User: The target is a DUF1871 family protein from Acidobacteriota.

Target sequence: MMDKGESRQIRVQIRHVLLDVWDPIGVKDVPNAQDEYDSYIGRVYELLMGNSPDRELAEYLFAVVRDDMGLDGAKISDMNATVKALREIQIIPVDSN

Starting nanobody, numbered sequentially along the chain: QVKLQQSGGGLVQPGGSLRLSCAASESIFSGQRMGWYRQAPGNQRELVATIFGNGSTLYADSVKGRFTISRDNAKNTVYLQMNNLEPGDTAVYYCNLARRTGPDSVGNYWGQGTQVTVSS

Expert: Every structure and outcome here is computed rather than measured, with each effect inferred by comparing predicted interfaces.

User: What does Pro103→Leu + Asp104→Ser do to the binder?

Expert: The calculation disfavors it. Both original CDR3 residues graze target Ser39, and Asp104 also lies near target Arg43. The variant cannot be placed reliably, and such light contacts do not explain why.

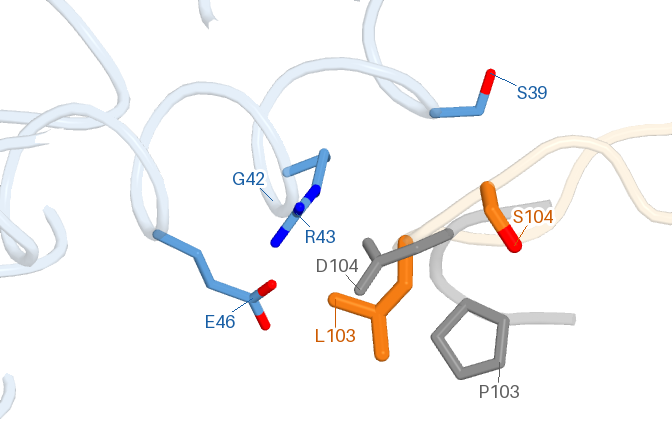
Pro103→Leu + Asp104→Ser, with old side chains gray, new ones orange, and target Ser39, Gly42, Arg43 and Glu46 blue. These views use one predicted model apiece and draw its polar contacts as dashes; the text goes by what most predictions agree on, which may be fewer bonds.

User: And Phe29→Thr + Ala98→Leu?

Expert: Computed binding goes up, and this variant becomes the parent. Binder position 29, in CDR1, has no stable contact either way. In CDR3, Leu98 reaches target Asp68, which the shorter alanine does not, and binder Arg100 gains a salt bridge to target Asp35. Better filling of the interface may help, though neither substitution is tested alone.

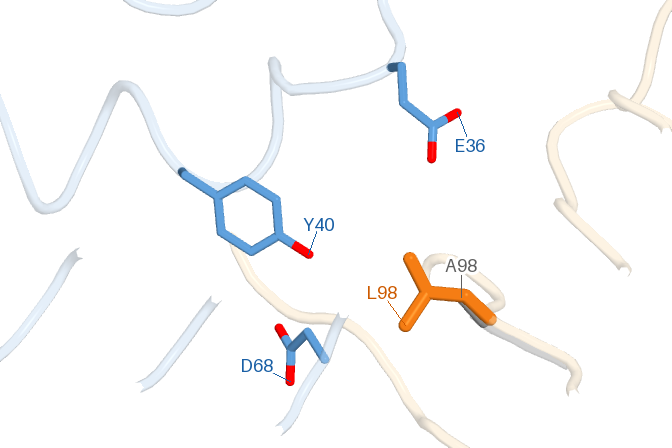
Ala98→Leu beside target Glu36, Tyr40 and Asp68.

User: What about Asp104→Leu alone?

Expert: The modelled interaction gets much weaker, with no dependable binding geometry. Binder Asp104 skims target Asp38, Ser39 and Gly42, so leucine may be too greasy for this polar edge.

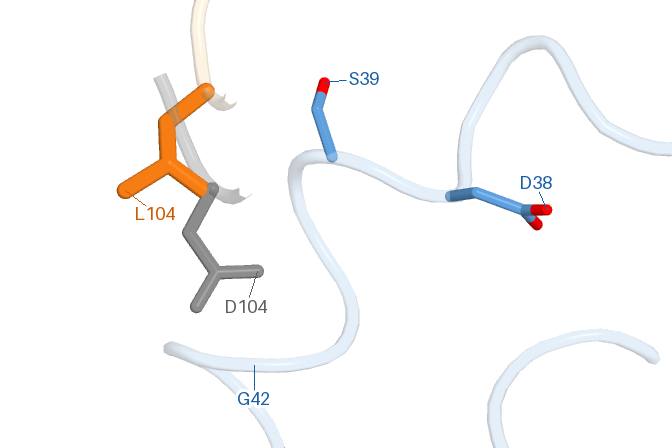
Asp104→Leu near target Asp38, Ser39 and Gly42.

User: How does Leu98→Glu + Pro103→Leu fare?

Expert: It is strongly disfavored by the calculation, and its placement is uncertain. Binder Leu98 rests against target Asp68, where glutamate could bring like charges together. Losing Pro103, at the fringe of target Asp38 and Ser39, may also loosen CDR3.

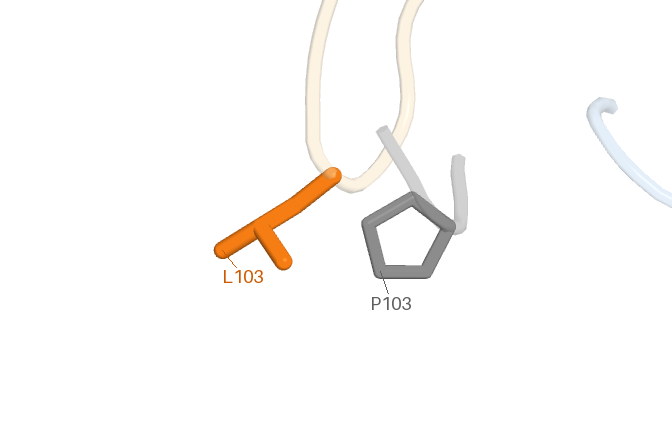
Pro103→Leu laid onto the parent's pose, with no target residue close enough to draw.

User: What happens with Asn108→Thr?

Expert: Computed binding goes up sharply, making this the parent. In CDR3, Asn108 hydrogen-bonds to the backbone of target Asp67 and leans on Asp68, whereas threonine bonds to the Asp68 backbone. Its shorter, branched side chain may fit this stretch more neatly while still offering a hydrogen bond.

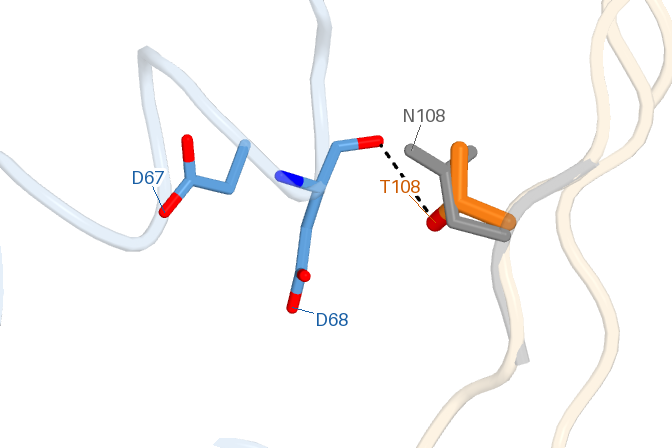
Asn108→Thr beside target Asp67 and Asp68.

User: And Asn54→Arg + Asp104→Tyr + Val106→Tyr + Thr108→Asp?

Expert: The calculation heavily disfavors this set and finds no convincing complex. In the parent, CDR2 Asn54 bonds to the backbone of target Asn32, binder Asp104 brushes target Ser39 and Gly42, and binder Val106 and Thr108 meet target Asp68. Added bulk, or an acid beside Asp68, could be responsible.

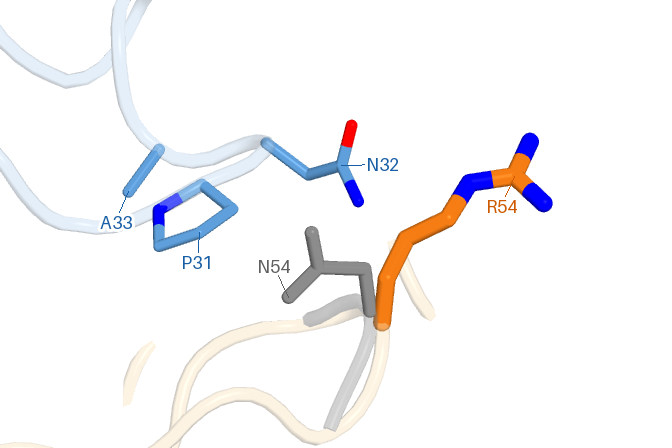
Asn54→Arg laid onto the parent's pose, near target Pro31, Asn32 and Ala33.

User: What about Thr101→Ile + Thr108→Asn?

Expert: Computed binding goes down steeply, and the docking becomes unreliable. Binder Thr101 has no lasting contact, while Thr108 bonds to the backbone of target Asp68. The drop fits the earlier preference for threonine at 108, though isoleucine may contribute.

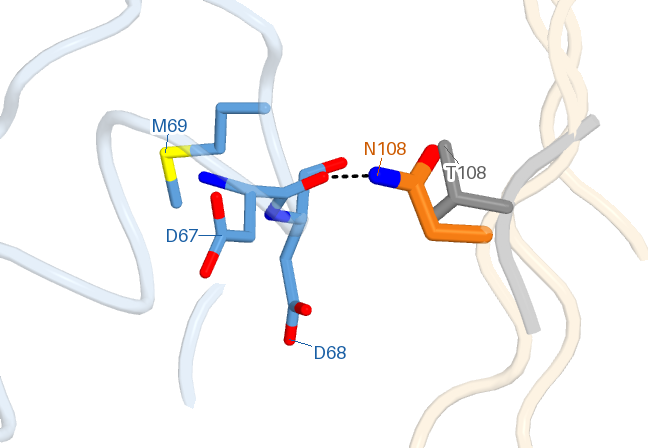
Thr108→Asn beside target Asp67, Asp68 and Met69.

User: How about Phe52→Tyr + Leu98→Phe + Ser105→Ala + Thr108→Ala?

Expert: The modelled interaction gets far weaker, leaving no trustworthy arrangement. Phe52 of CDR2 nestles among target Val27, Val30, Ala33 and Glu36, a largely nonpolar patch that may not welcome a hydroxyl. In CDR3, Phe98 could crowd target Asp68, and Ala108 lacks the hydroxyl for bonding there. Binder Ser105 only grazes target Ser39.

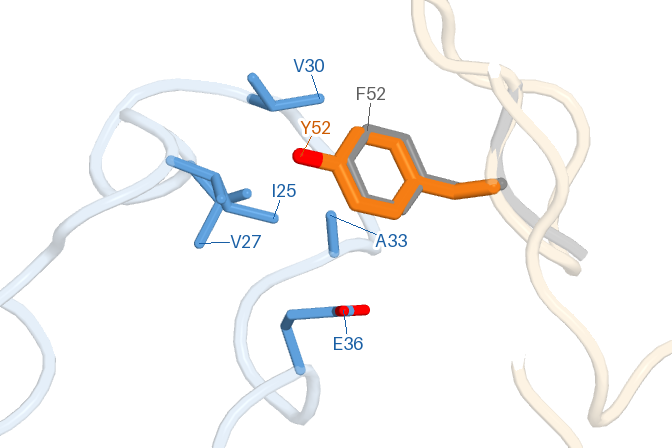
Phe52→Tyr laid onto the parent's pose, among target Ile25, Val27, Val30, Ala33 and Glu36.

User: And Arg33→Lys + Asn54→Val + Ser56→Asn + Leu58→Pro?

Expert: This variant is strongly disfavored by the calculation, which cannot place it with confidence. The parent's CDR1 Arg33 lies against target Ile25 and forms a salt bridge with Glu36. In CDR2, Asn54 and Ser56 bond to the target backbone at Asn32 and Pro31, and Leu58 covers target Gly26. All are disturbed together, so the cause is unresolved.

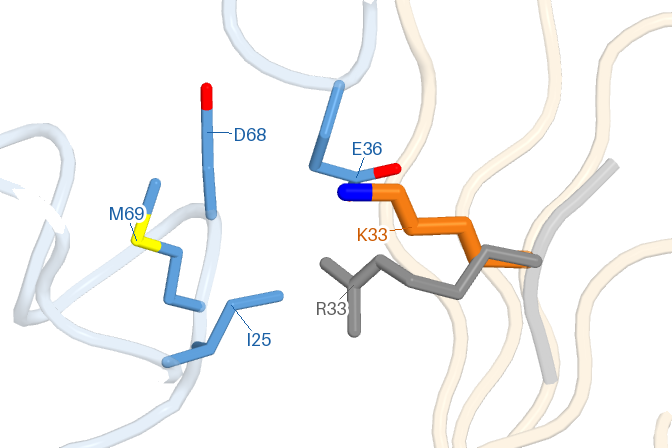
Arg33→Lys laid onto the parent's pose, with target Ile25, Glu36, Asp68 and Met69.

User: What does Leu58→Ala + Ser105→Thr do?

Expert: Computed binding goes far down, with no settled pose. Alanine probably cannot reach target Gly26 as binder Leu58 does. Binder Ser105 only skims target Ser39, but its substitution may matter too.

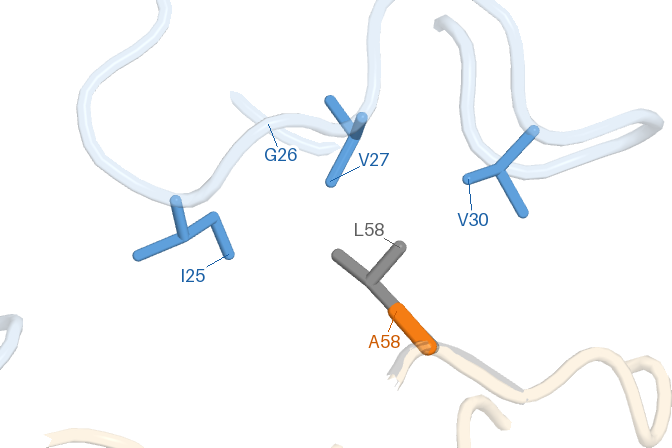
Leu58→Ala laid onto the parent's pose, near target Ile25, Gly26, Val27 and Val30.

User: And Arg33→His + Ser56→Asp + Leu58→Phe + Ser105→Tyr?

Expert: The modelled interaction gets much weaker, and the binder shifts. His33 loses arginine's salt bridge to target Glu36, Asp56 bonds to target Asn32 instead of the Pro31 backbone, and Phe58 moves from target Gly26 to Asp29, Val30 and Pro31. Position 105 still just brushes target Ser39. Framework Tyr37 trades its backbone bond from target Met69 to Ile25, while binder Gln44 and Arg45 let go of target Gly73 and Asp72. The new contacts apparently cannot replace those lost.

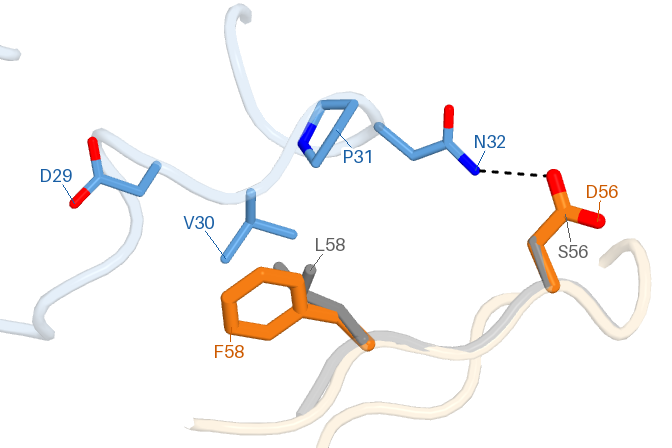
Leu58→Phe + Ser56→Asp, with the old binder laid onto the new pose, beside target Asp29, Val30, Pro31 and Asn32.

User: What about Asn54→Asp + Thr57→Arg + Ser105→Lys + Thr108→Ile?

Expert: The calculation disfavors it by a wide margin and yields no credible docking. Binder Asn54 and Thr108 bond to the target backbone at Asn32 and Asp68, and neither replacement side chain normally donates a hydrogen bond, which may explain the loss. Binder Thr57 and Ser105 scarcely reach target Val30 and Ser39.

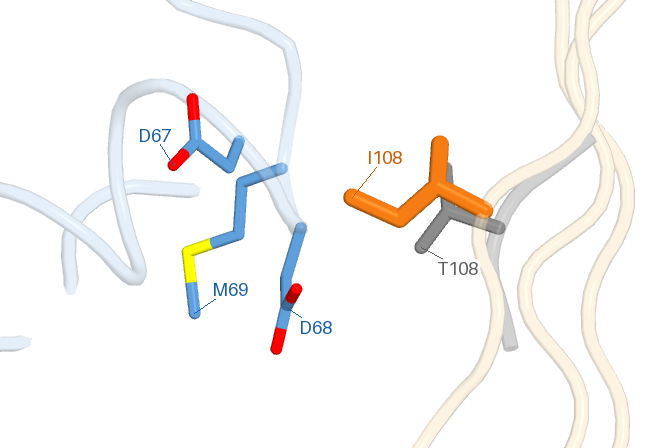
Thr108→Ile laid onto the parent's pose, beside target Asp67, Asp68 and Met69.

User: How does Thr101→Pro fare alone?

Expert: Computed binding goes down. Neither residue holds a target contact. Binder Arg100 gains a salt bridge and a backbone bond with target Glu36, and binder Val106 meets target Tyr40, so the contacts do not explain the decline.

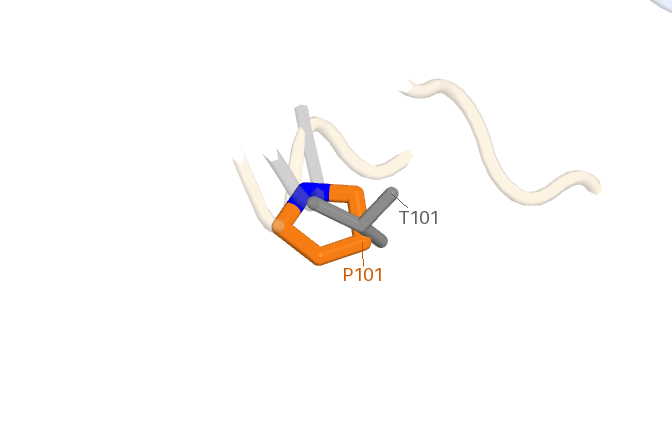
Thr101→Pro, with no target residue near enough to draw.

User: And Gln32→Asn + Thr101→Pro + Gly102→Ser + Gly107→Val?

Expert: This combination is favored by the calculation and becomes the parent. None of these binder positions, 32 in CDR1 and the rest in CDR3, steadily touches the target before or after. Binder Arg100 again engages target Glu36, and the binder's Pro103 backbone bonds to target Ser39, while Leu98 loses its packing and Thr108 its hydrogen bond at target Asp68. Replacing glycines may stiffen the loop usefully. Since Pro101 alone is disfavored, the gain seems to need at least one of its companions.

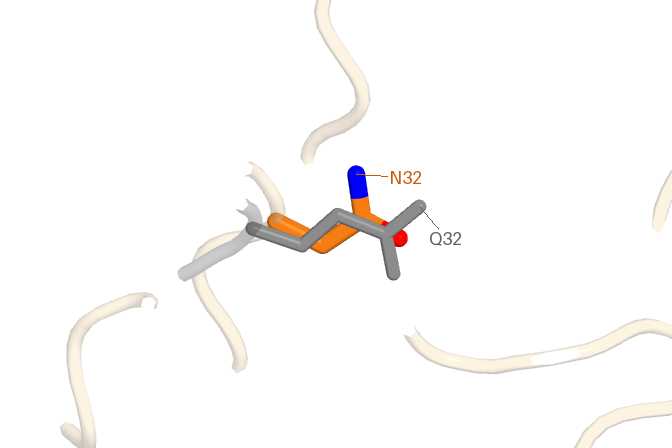
Binder Gln32→Asn, with no target residue near enough to draw.

User: What happens with Phe52→Asn + Ser56→Asn + Leu58→Phe + Arg100→Ser?

Expert: The modelled interaction gets far weaker, and no clear pose emerges. The parent's Phe52 and Leu58 together cover target Gly26, Val27, Val30 and Ala33, with Ser56 at the margin, while its Arg100 holds target Glu36 and Ser39. Small polar residues at 52 and 100 probably sacrifice both nonpolar burial and charge pairing.

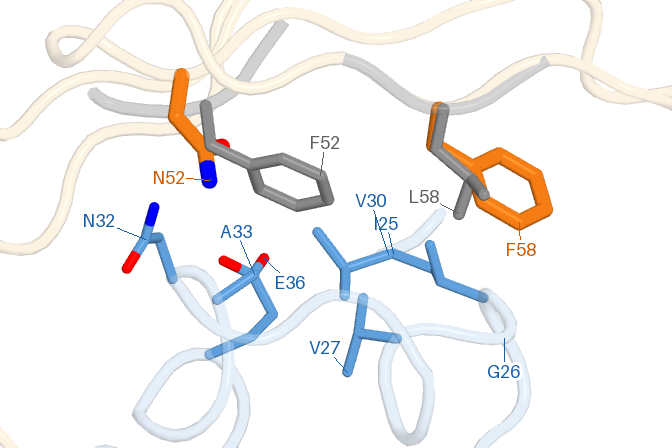
Leu58→Phe + Phe52→Asn laid onto the parent's pose, with target residues including Gly26, Val27, Val30, Ala33 and Glu36.

User: And Asn54→Lys + Arg100→Gly?

Expert: Computed binding goes down sharply. Lys54 exchanges the backbone bond at target Asn32 for a salt bridge to target Asp35. Gly100 loses arginine's hold on target Glu36 and Ser39, and the bond from binder Pro103 disappears too. Binder Leu98 and Thr108 recover their earlier contacts with target Asp68, apparently without compensating.

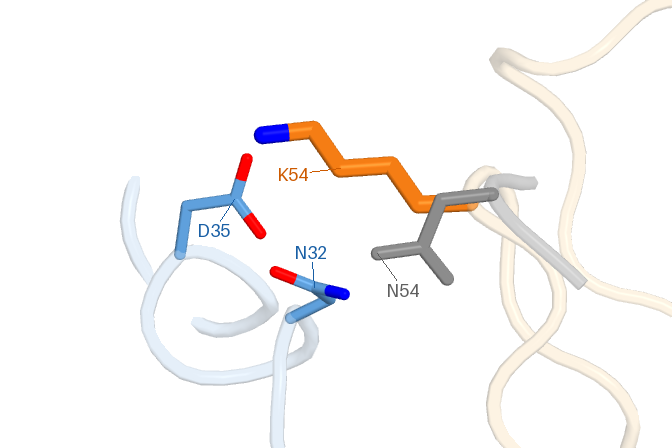
Asn54→Lys beside target Asn32 and Asp35.

User: What about Arg33→Lys + Leu98→Met?

Expert: The pair is strongly disfavored by the calculation, with the geometry left uncertain. Binder Arg33 spans target Ile25, Glu36 and the Asp68 backbone. Lysine keeps the charge but may lack the reach and branched head to bridge them. Binder Leu98 only grazes target Tyr40 and Asp68, though methionine could share the blame.

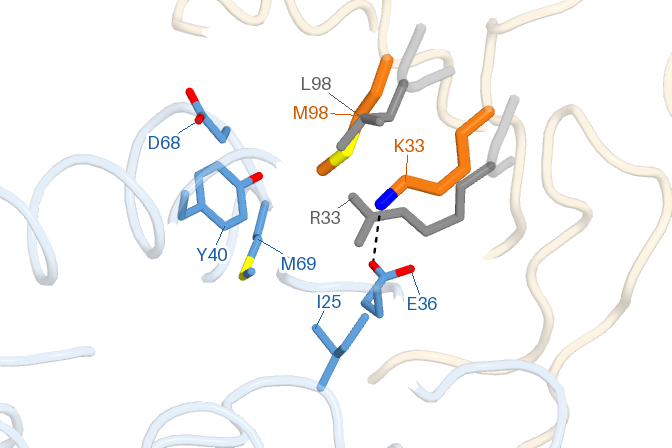
Arg33→Lys + Leu98→Met with target Ile25, Glu36, Tyr40, Asp68 and Met69.

User: How does Asn54→Asp + Arg100→Tyr do?

Expert: The modelled interaction gets much weaker and has no reliable structure. Tyrosine cannot reproduce the salt bridge from binder Arg100 to target Glu36. Asp54 replaces a hydrogen-bond donor at the backbone of target Asn32 with a negative charge, probably unwelcome near this acidic surface.

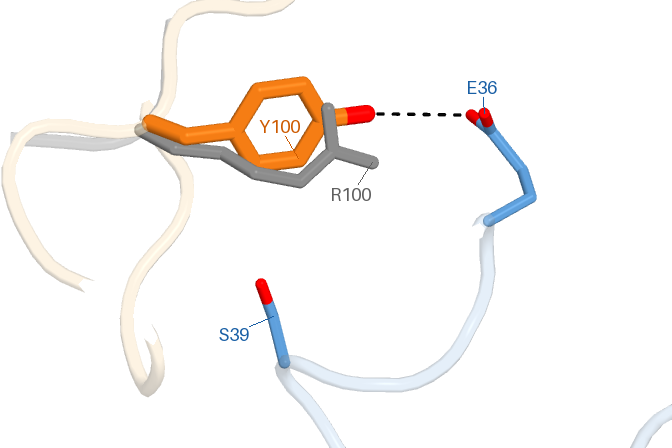
Arg100→Tyr beside target Glu36 and Ser39.

User: And binder Asn32→Gln + Pro101→Thr + Val107→Thr + Thr108→Asn?

Expert: Computed binding goes far down. Binder positions 32, 101 and 107 remain without stable contacts. Asn108 bonds to the backbone of target Asp68 as well as Asp67, and binder Leu98 regains its packing, but framework Arg45 loses its bond to the target Gly70 backbone. The contacts do not readily explain so large a drop, although it agrees with the preference for Thr108.

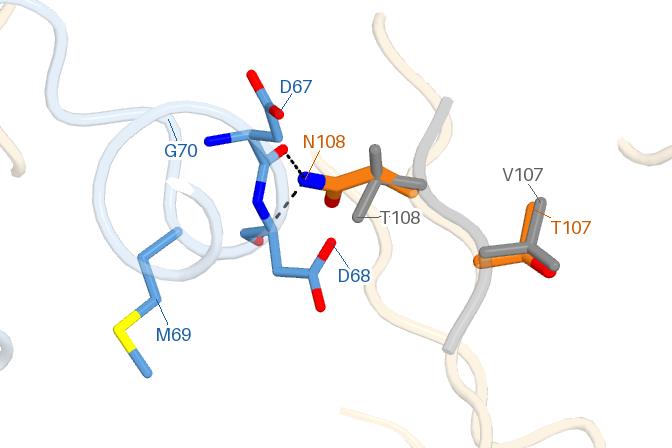
Thr108→Asn + Val107→Thr near target Asp67, Asp68, Met69 and Gly70.

User: Which design comes out best overall?

Expert: It carries Phe29→Thr + Gln32→Asn + Ala98→Leu + Thr101→Pro + Gly102→Ser + Gly107→Val + Asn108→Thr. Its interface is confidently predicted, and its computed binding is far stronger than the starting design's.

Final sequence: QVKLQQSGGGLVQPGGSLRLSCAASESITSGNRMGWYRQAPGNQRELVATIFGNGSTLYADSVKGRFTISRDNAKNTVYLQMNNLEPGDTAVYYCNLLRRPSPDSVVTYWGQGTQVTVSS

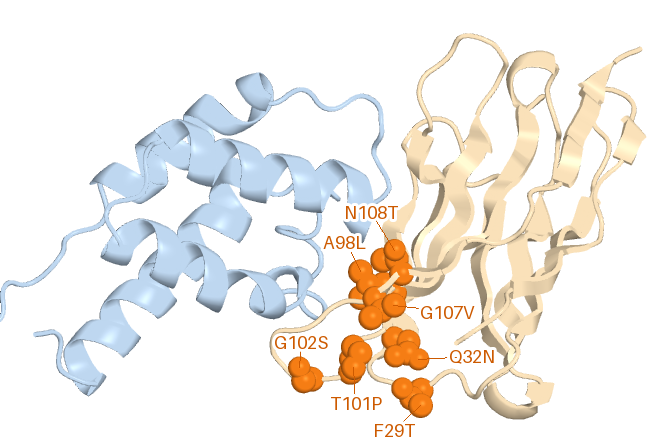
The final complex, with the target pale blue, the binder pale orange and side chains that differ from the start as orange spheres.

User: What does this target want from a binder?

Expert: The predictions favor arginines at binder positions 33 and 100, converging on target Glu36. They favor nonpolar Leu47, Phe52 and Leu58 over the target patch running from Ile25 to Ala33, with a neutral donor, Asn54, at the backbone of target Asn32. Framework Tyr37, Gln39, Gln44, Arg45 and Trp110 hold the target loop from Met69 to Gly73, and binder Val106 sits against target Tyr40 and Asp68. These preferences rest on modelled contacts and combined substitutions, and the framework is never varied.

The clearest isolated gain is small, polar threonine at binder position 108, beside target Asp67 and Asp68. CDR3 residues that never touch the target may also help by shaping the loop. The predictions disfavor variants that replace either arginine, alter Phe52 or Leu58, put acids beside target Asp68, or swap binder Asp104 for leucine, and extra contacts alone do not guarantee stronger computed binding.